The target was a STAS/SEC14 domain-containing protein from Pseudomonadota, and the sequence used may cover just one of its domains. The binder was a nanobody.

Target sequence: MPAEILYRKDPEGLVFIYTGDVIGADIIGVNDKIADQKDCTYQISDFSRANSIKITPKELHRIAIQDCSIPEQYKLEKMAIIGNKAKYARLVDLYYTFAEIWVGKQRQYETRTFDTIEEANEWIGLK

Starting nanobody, numbered sequentially along its chain: QVQLQESGGGLVQAGGSLRLSCAASGNDDDLYLMGWYRQAPGKEREFVAAIDTDNLKNYADSVKGRFTISRDNAKNTVYLQMNSLKPEDTAVYYCASLVIGYWGQGTQVTVSS

This is the structural model for those sequences.
């Protein structure tokens, strides 16, 4: 299912909320719709309410390309991914393999995974 | 289930060439991104090269211009052509599926000065 997109202020950020059965096309589609987010300092992709996450390696490769293509002049500093780390550990490992080794582009922002929104907010500096 | 069988290792003098082969079997998703890692004695395993099913390739800086990765999708075989070999290329070379984090048993490459 497509994500709900929330824009936050002070500081500016994006929150994507995924529910239901999530496929790679949902994530790719959200990333394609982000038109002008150059002032956002963080992104949160929240999968904690998803029933399932099924992403093929080809889809995950495309997602990594999208993430590594965010322009260097954008203010993005932190990208948080929220979901069941233990359940999706293999998928997370593959994502970092694509982003760090295969695409290999140094990103101007840091990506981390968390089990809860509270942990992600603390890391980003939101409270 | 993925199976990987490396071959083509051996002893070669500096400046020489070797071609490694990796015969792979498994489902297409698990074989989407294939590559080579190497591990020298006392060192951590390091990335050498990778290739996807569309022939997009990536190389470690230390081997660019000397090594060429290729694949034959009909045979499910991945190759590493290693030219201008140096003593520092001496290592056990592992074929890998980067999708599932699985390595073969490895093949020894020894480059003498």

The site was mostly helical. One stretch of the target presented P57, K58 and H61, while another supplied R90 and the hydrophobic side chains of L94, F98, I101 and W102. All structures and changes in binding described here were computed, with none measured at the bench. Each variant was built on the best design so far, the incumbent, and compared with it.

## Variant 1: L56→I and G101→S

The nanobody's L56, in CDR2, lay against target W102, and its G101, in CDR3, grazed target R90. Predicted affinity was essentially unchanged by the two replacements, so the starting design stayed. I56 still met W102, and S101 found no lasting partner. The tryptophan seemed to accept either of these similarly sized hydrophobic neighbors.

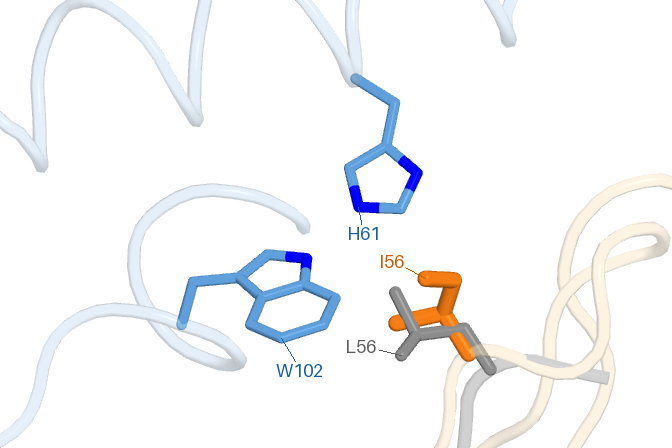
L56→I near target H61 and W102, with the old side chain in gray, the new one in orange and target residues in blue. The close-ups each come from a single predicted structure, whose polar contacts are dashed; the text counts only contacts that most of the models share.

## Variant 2: D52→R

D52, in the nanobody's CDR2, also touched target W102. Arginine here was expected to reduce affinity, and the complex could no longer be modelled reliably. A long, positive side chain may have been hard to accommodate where a short acid had been.

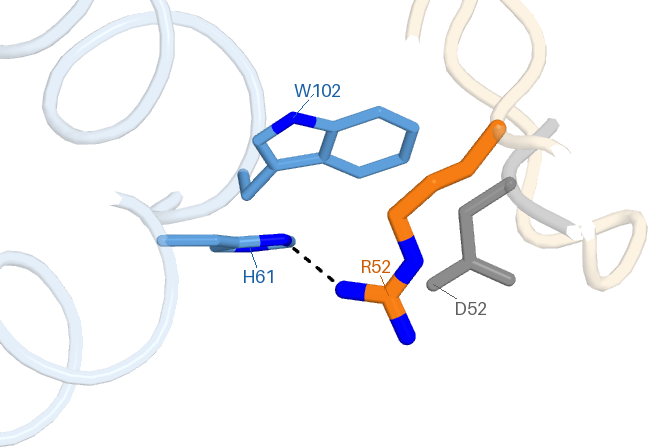
D52→R beside target H61 and W102.

## Variant 3: L56→I and N58→M

Both CDR2 residues contacted target W102, and N58 also hydrogen-bonded to the backbone of target I101. This variant scored below the incumbent, with its placement uncertain. Since L56→I had appeared tolerated earlier, suspicion fell on methionine, whose side chain is a poor substitute for asparagine's in a hydrogen bond.

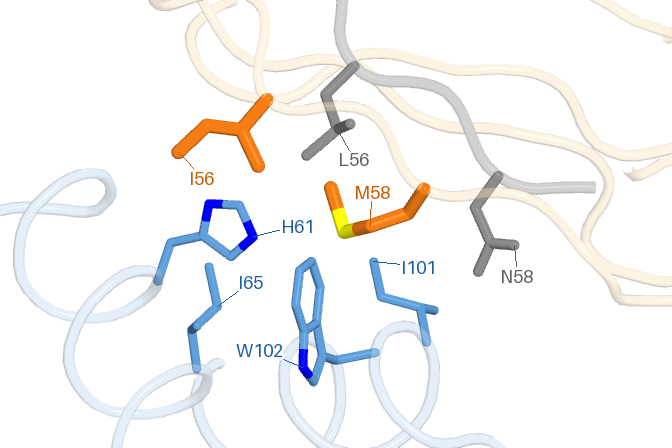
N58→M and L56→I with target H61, I65, I101 and W102.

## Variant 4: D29→I

In CDR1, D29 rested against target P57. Predicted affinity fell with isoleucine, and no dependable binding arrangement emerged. Although proline offers a nonpolar surface, a branched hydrophobe apparently suited this spot less well than the acid.

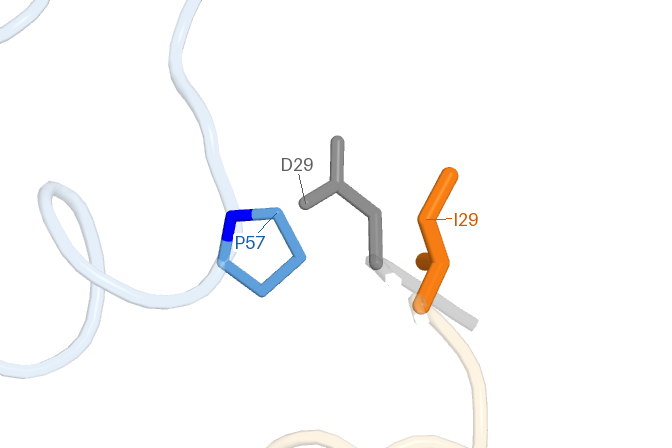
D29→I next to target P57.

## Variant 5: D29→E and N58→S

The nanobody's D29 touched target P57, while N58 touched W102 and bonded to the I101 backbone. Together, the replacements were expected to enhance affinity, and this variant became the incumbent.

E29 stayed on P57. S58 preserved the hydrogen bond but now leaned on I101 instead of W102. The nanobody also shifted, bringing its D52 against target H61 and taking its Y32 off target F98. A longer acid and a smaller polar group may have let it settle more comfortably, though their contributions could not be separated.

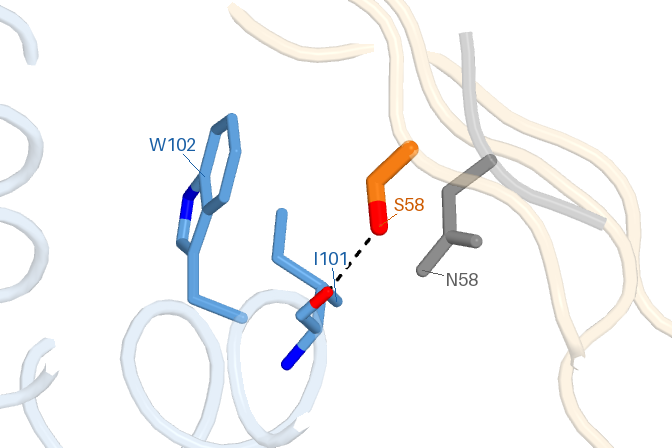
N58→S beside target I101 and W102.

## Variant 6: E29→F and S58→K

These replacements revisited the same positions, with E29 on target P57 and S58 bonded to target I101. The variant scored far below the incumbent and had no trustworthy placement. Either losing the acid or introducing bulkier side chains could have been responsible.

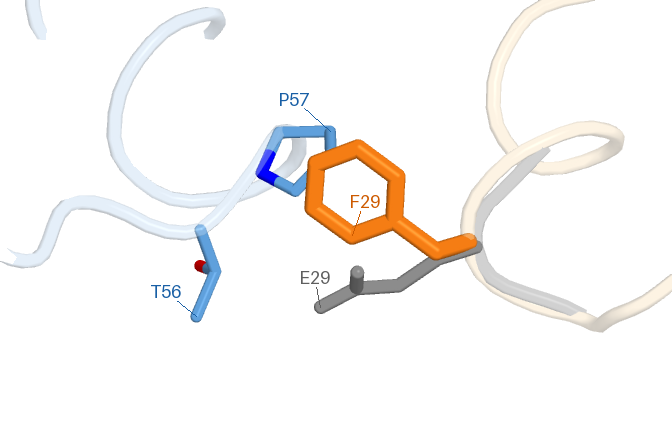
E29→F near target T56 and P57, with the variant laid onto the earlier design's pose.

## Variant 7: L33→P

L33, in CDR1, sat against target F98 and I101. Proline was expected to hurt binding. It touched H61, F98 and W102 in a shifted complex, where nanobody S58 reached W102 and nanobody D61 formed a salt bridge with target K105. However, E29 and Y32 both left target P57, and Y32 also left target K58. Proline's rigid backbone may have reshaped CDR1, costing more than the new contacts returned.

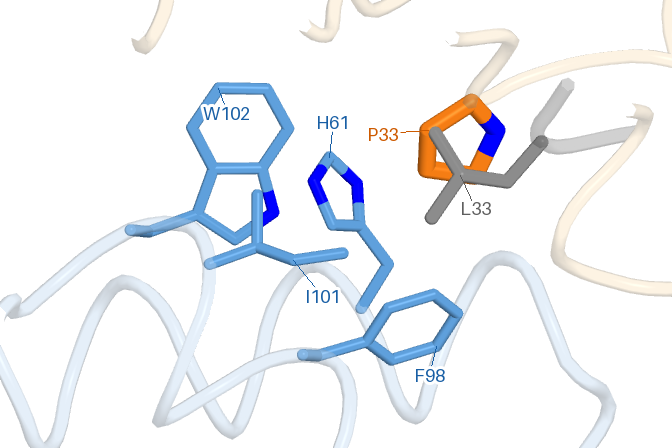
L33→P among target H61, F98, I101 and W102.

## Variant 8: E29→V and D54→Q

Nanobody E29 contacted target P57, and D54, in CDR2, formed a salt bridge with target K58. Predicted affinity fell sharply, leaving the binding geometry unresolved. Two negative charges had been removed near a target lysine, and neutral glutamine could not form a salt bridge, so weaker electrostatic attraction was a plausible cause.

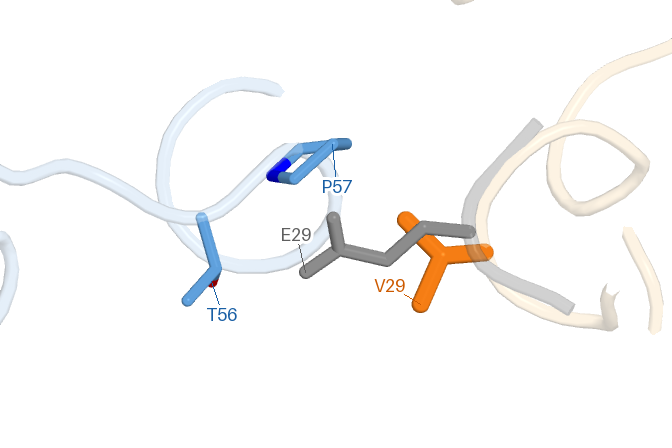
E29→V near target T56 and P57.

## Variant 9: A50→P and L98→M

A50, in CDR2, only brushed target I101, while L98, in CDR3, lay against target T97. The pair was expected to hurt binding badly, and the model gave no reliable complex. Proline may have distorted the strand leading into CDR2, but methionine could not be cleared of blame.

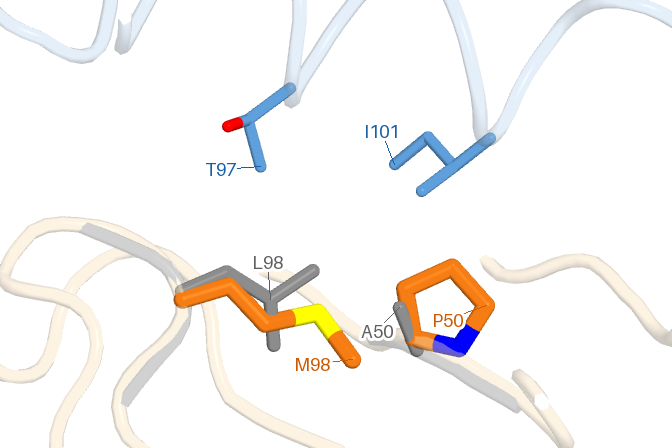
L98→M and A50→P near target T97 and I101, with the variant laid onto the earlier design's pose.

## Variant 10: E29→D and L31→I

Within CDR1, E29 touched target P57 and L31 had no persistent target contact. These conservative replacements scored far below the incumbent, with no convincing placement. The contacts did not explain so large a drop, especially as the starting design had carried aspartate at 29. Branching close to the backbone at 31 might have altered the loop.

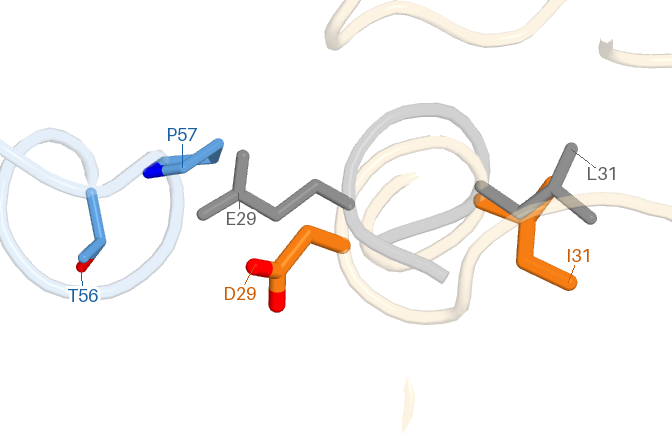
E29→D and L31→I near target T56 and P57.

## Variant 11: K57→E and L98→T

The nanobody's K57, in CDR2, was in faint contact with target W102, and its L98 met target T97. A large fall in predicted affinity followed, and the nanobody's position became uncertain. Threonine offered less hydrophobic surface than leucine, although the charge reversal at 57 may have mattered too.

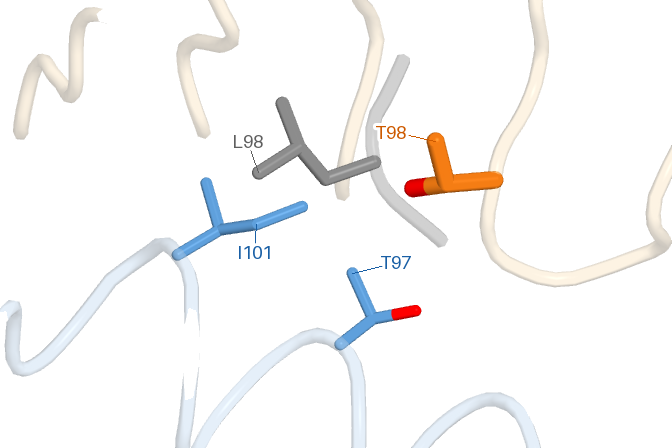
L98→T beside target T97 and I101.

## Variant 12: A50→V and D54→L

In CDR2, A50 skimmed target I101 and D54 paired with the charge of target K58. This combination was expected to reduce affinity greatly and yielded no dependable structure for the complex. As in variant 8, the acid needed for that salt bridge was gone, though crowding by valine was another possibility.

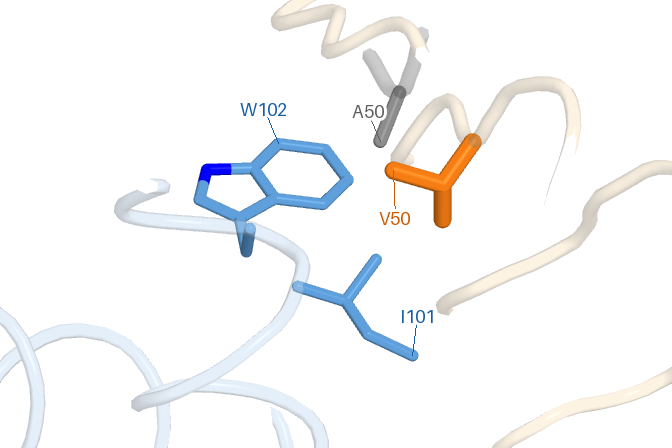
A50→V near target I101 and W102.

## Variant 13: Y32→E and S58→R

Y32, in CDR1, spanned target P57, K58 and H61 and hydrogen-bonded to the histidine. Nanobody S58 bonded to the backbone of target I101. The variant scored below the incumbent.

E32 made a salt bridge with target K58 but gave up P57 and H61. R58 bonded to the backbones of target I101 and V103 and touched W102, while nanobody T53 gained a hydrogen bond to target K58 and nanobody L98 reached I101. These additions probably could not make up for losing the tyrosine's broad ring.

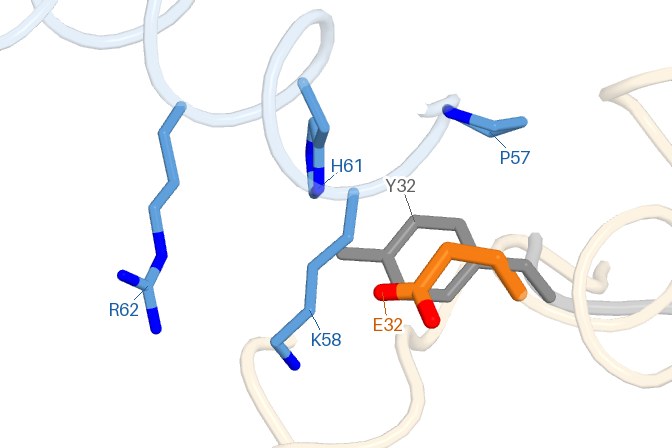
Y32→E with target P57, K58, H61 and R62.

## Variant 14: L33→M

The nanobody's L33 lay against target F98 and I101. With methionine, predicted affinity rose, making this the new incumbent. M33 kept both contacts and added target H61, and neighboring Y32 regained target F98. The longer, flexible side chain likely filled the space between these residues better, and this time the gain belonged to a single replacement.

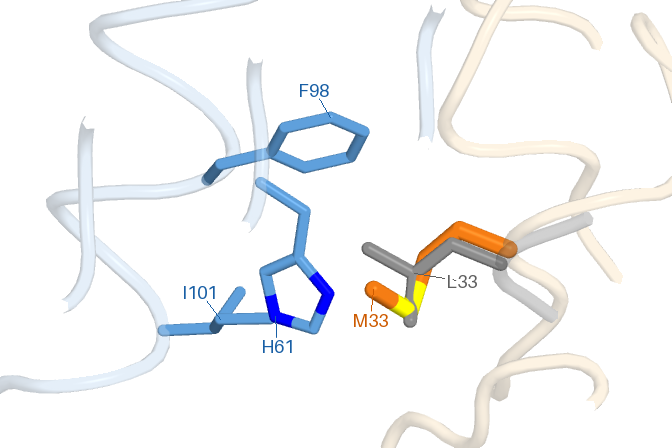
L33→M among target H61, F98 and I101.

## Variant 15: Y32→M

Nanobody Y32 now touched target P57, K58, H61 and F98, with its hydrogen bond to H61 intact. Methionine was expected to reduce affinity. M32 retained the other partners but lost H61 entirely. Together with variant 13, this suggested that tyrosine's value lay partly in engaging the histidine.

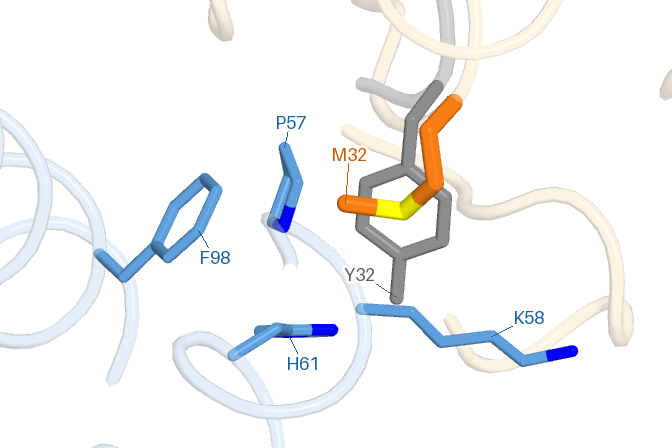
Y32→M with target P57, K58, H61 and F98.

## Variant 16: M33→T and L56→F

The nanobody's M33 contacted target H61, F98 and I101, and its L56 contacted H61 and W102. Predicted affinity fell. T33 touched F98 and W102, while F56 kept only H61. Nanobody D52 and S58 picked up W102, and V99 made a backbone hydrogen bond to target R90, but Y32 lost both H61 and F98. Disturbing the contacts around the histidine was a likely cost, whichever replacement caused it.

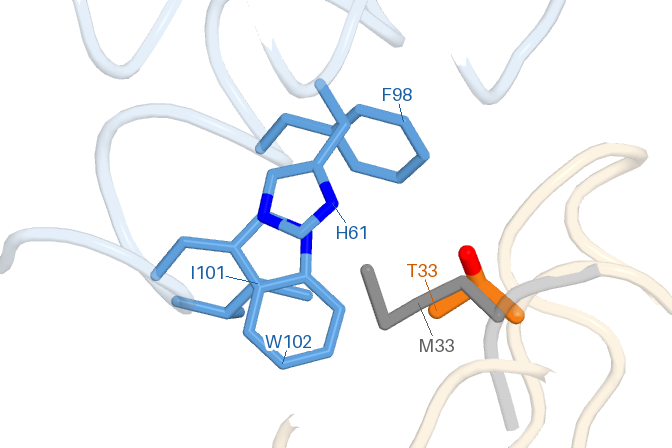
M33→T among target H61, F98, I101 and W102.

## Variant 17: L98→K

In CDR3, L98 rested on target T97. Lysine scored far below the incumbent. It reached target I101 instead, and the nanobody's framework residue F47 lost its own contact with that isoleucine. Placing a charge beside this hydrophobic patch was probably unfavorable.

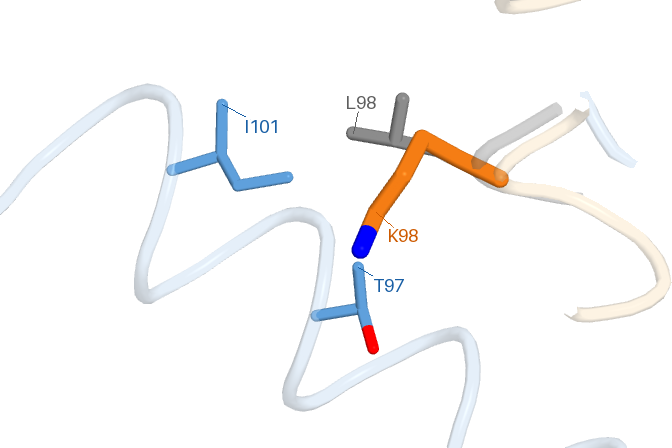
L98→K beside target T97 and I101.

## Variant 18: M33→L and S58→M

Nanobody M33 touched target H61, F98 and I101, and S58 bonded to the I101 backbone. The two replacements were expected to hurt binding severely, and no reliable placement was found. One undid the gain of variant 14, while the other repeated the methionine of variant 3, so both may have contributed.

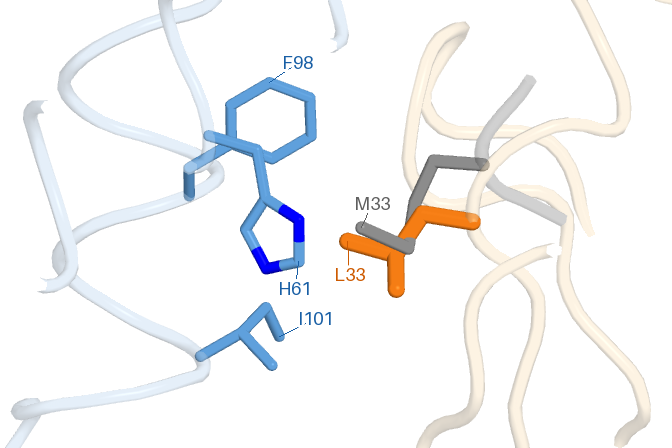
M33→L among target H61, F98 and I101.

## Variant 19: D52→E and L98→I

The nanobody's D52 touched and hydrogen-bonded to target H61, and its L98 sat on target T97. This variant scored above the incumbent and took its place.

I98 moved onto target I101, while E52 only grazed H61. M33 lost its contact with I101, and S58 lost its backbone hydrogen bond. Isoleucine against isoleucine was a plausible hydrophobic match, unlike the lysine tried there, but neither replacement was tested alone and the contacts did not fully explain the gain.

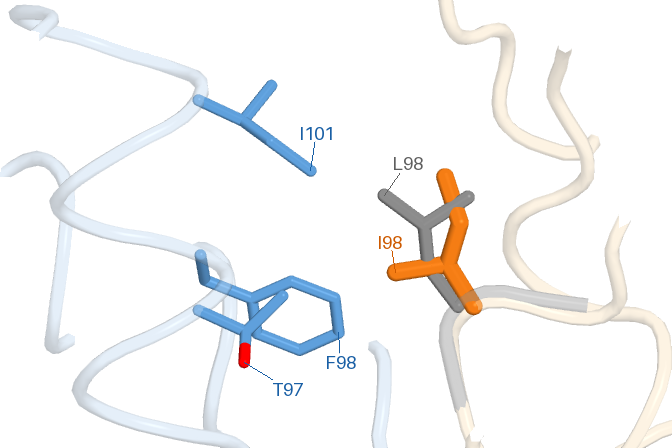
L98→I beside target T97, F98 and I101.

## The resulting design

Variant 19 was the best overall, carrying D29→E, L33→M, D52→E, N58→S and L98→I. Its predicted affinity was far above that of the starting nanobody, although the modelled interface was only moderately confident.

Final sequence: QVQLQESGGGLVQAGGSLRLSCAASGNDEDLYMMGWYRQAPGKEREFVAAIETDNLKSYADSVKGRFTISRDNAKNTVYLQMNSLKPEDTAVYYCASIVIGYWGQGTQVTVSS

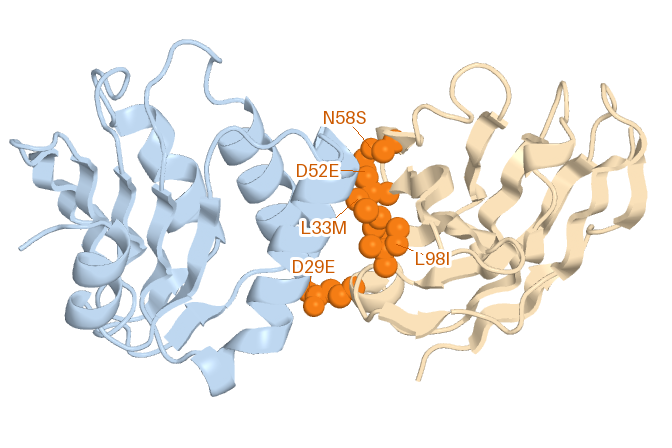
The whole final complex, with the target in pale blue, the nanobody in pale orange and side chains that differ from the start as orange spheres.

## What the target asked for

The predictions favored a CDR1 that covered target P57, K58, H61 and F98. That meant tyrosine at nanobody position 32, for its ring and its hydrogen bond to H61, and flexible methionine at 33. Glutamate at 29 and V99 in CDR3 both lay against P57.

Around target I101 and W102, they favored hydrophobic partners: F47 and I98 for the isoleucine, and leucine at 56 for the tryptophan, with isoleucine apparently tolerated. The best designs also kept acids at 52 and 54, the latter paired with target K58, and a small polar serine at 58, though its hydrogen bond proved dispensable.

The clearest things to avoid, each tested alone, were isoleucine at 29, methionine at 32, proline at 33, arginine at 52 and lysine at 98. Variants that removed the acid at 54, enlarged A50 or put a long side chain at 58 also scored lower, but always alongside another replacement.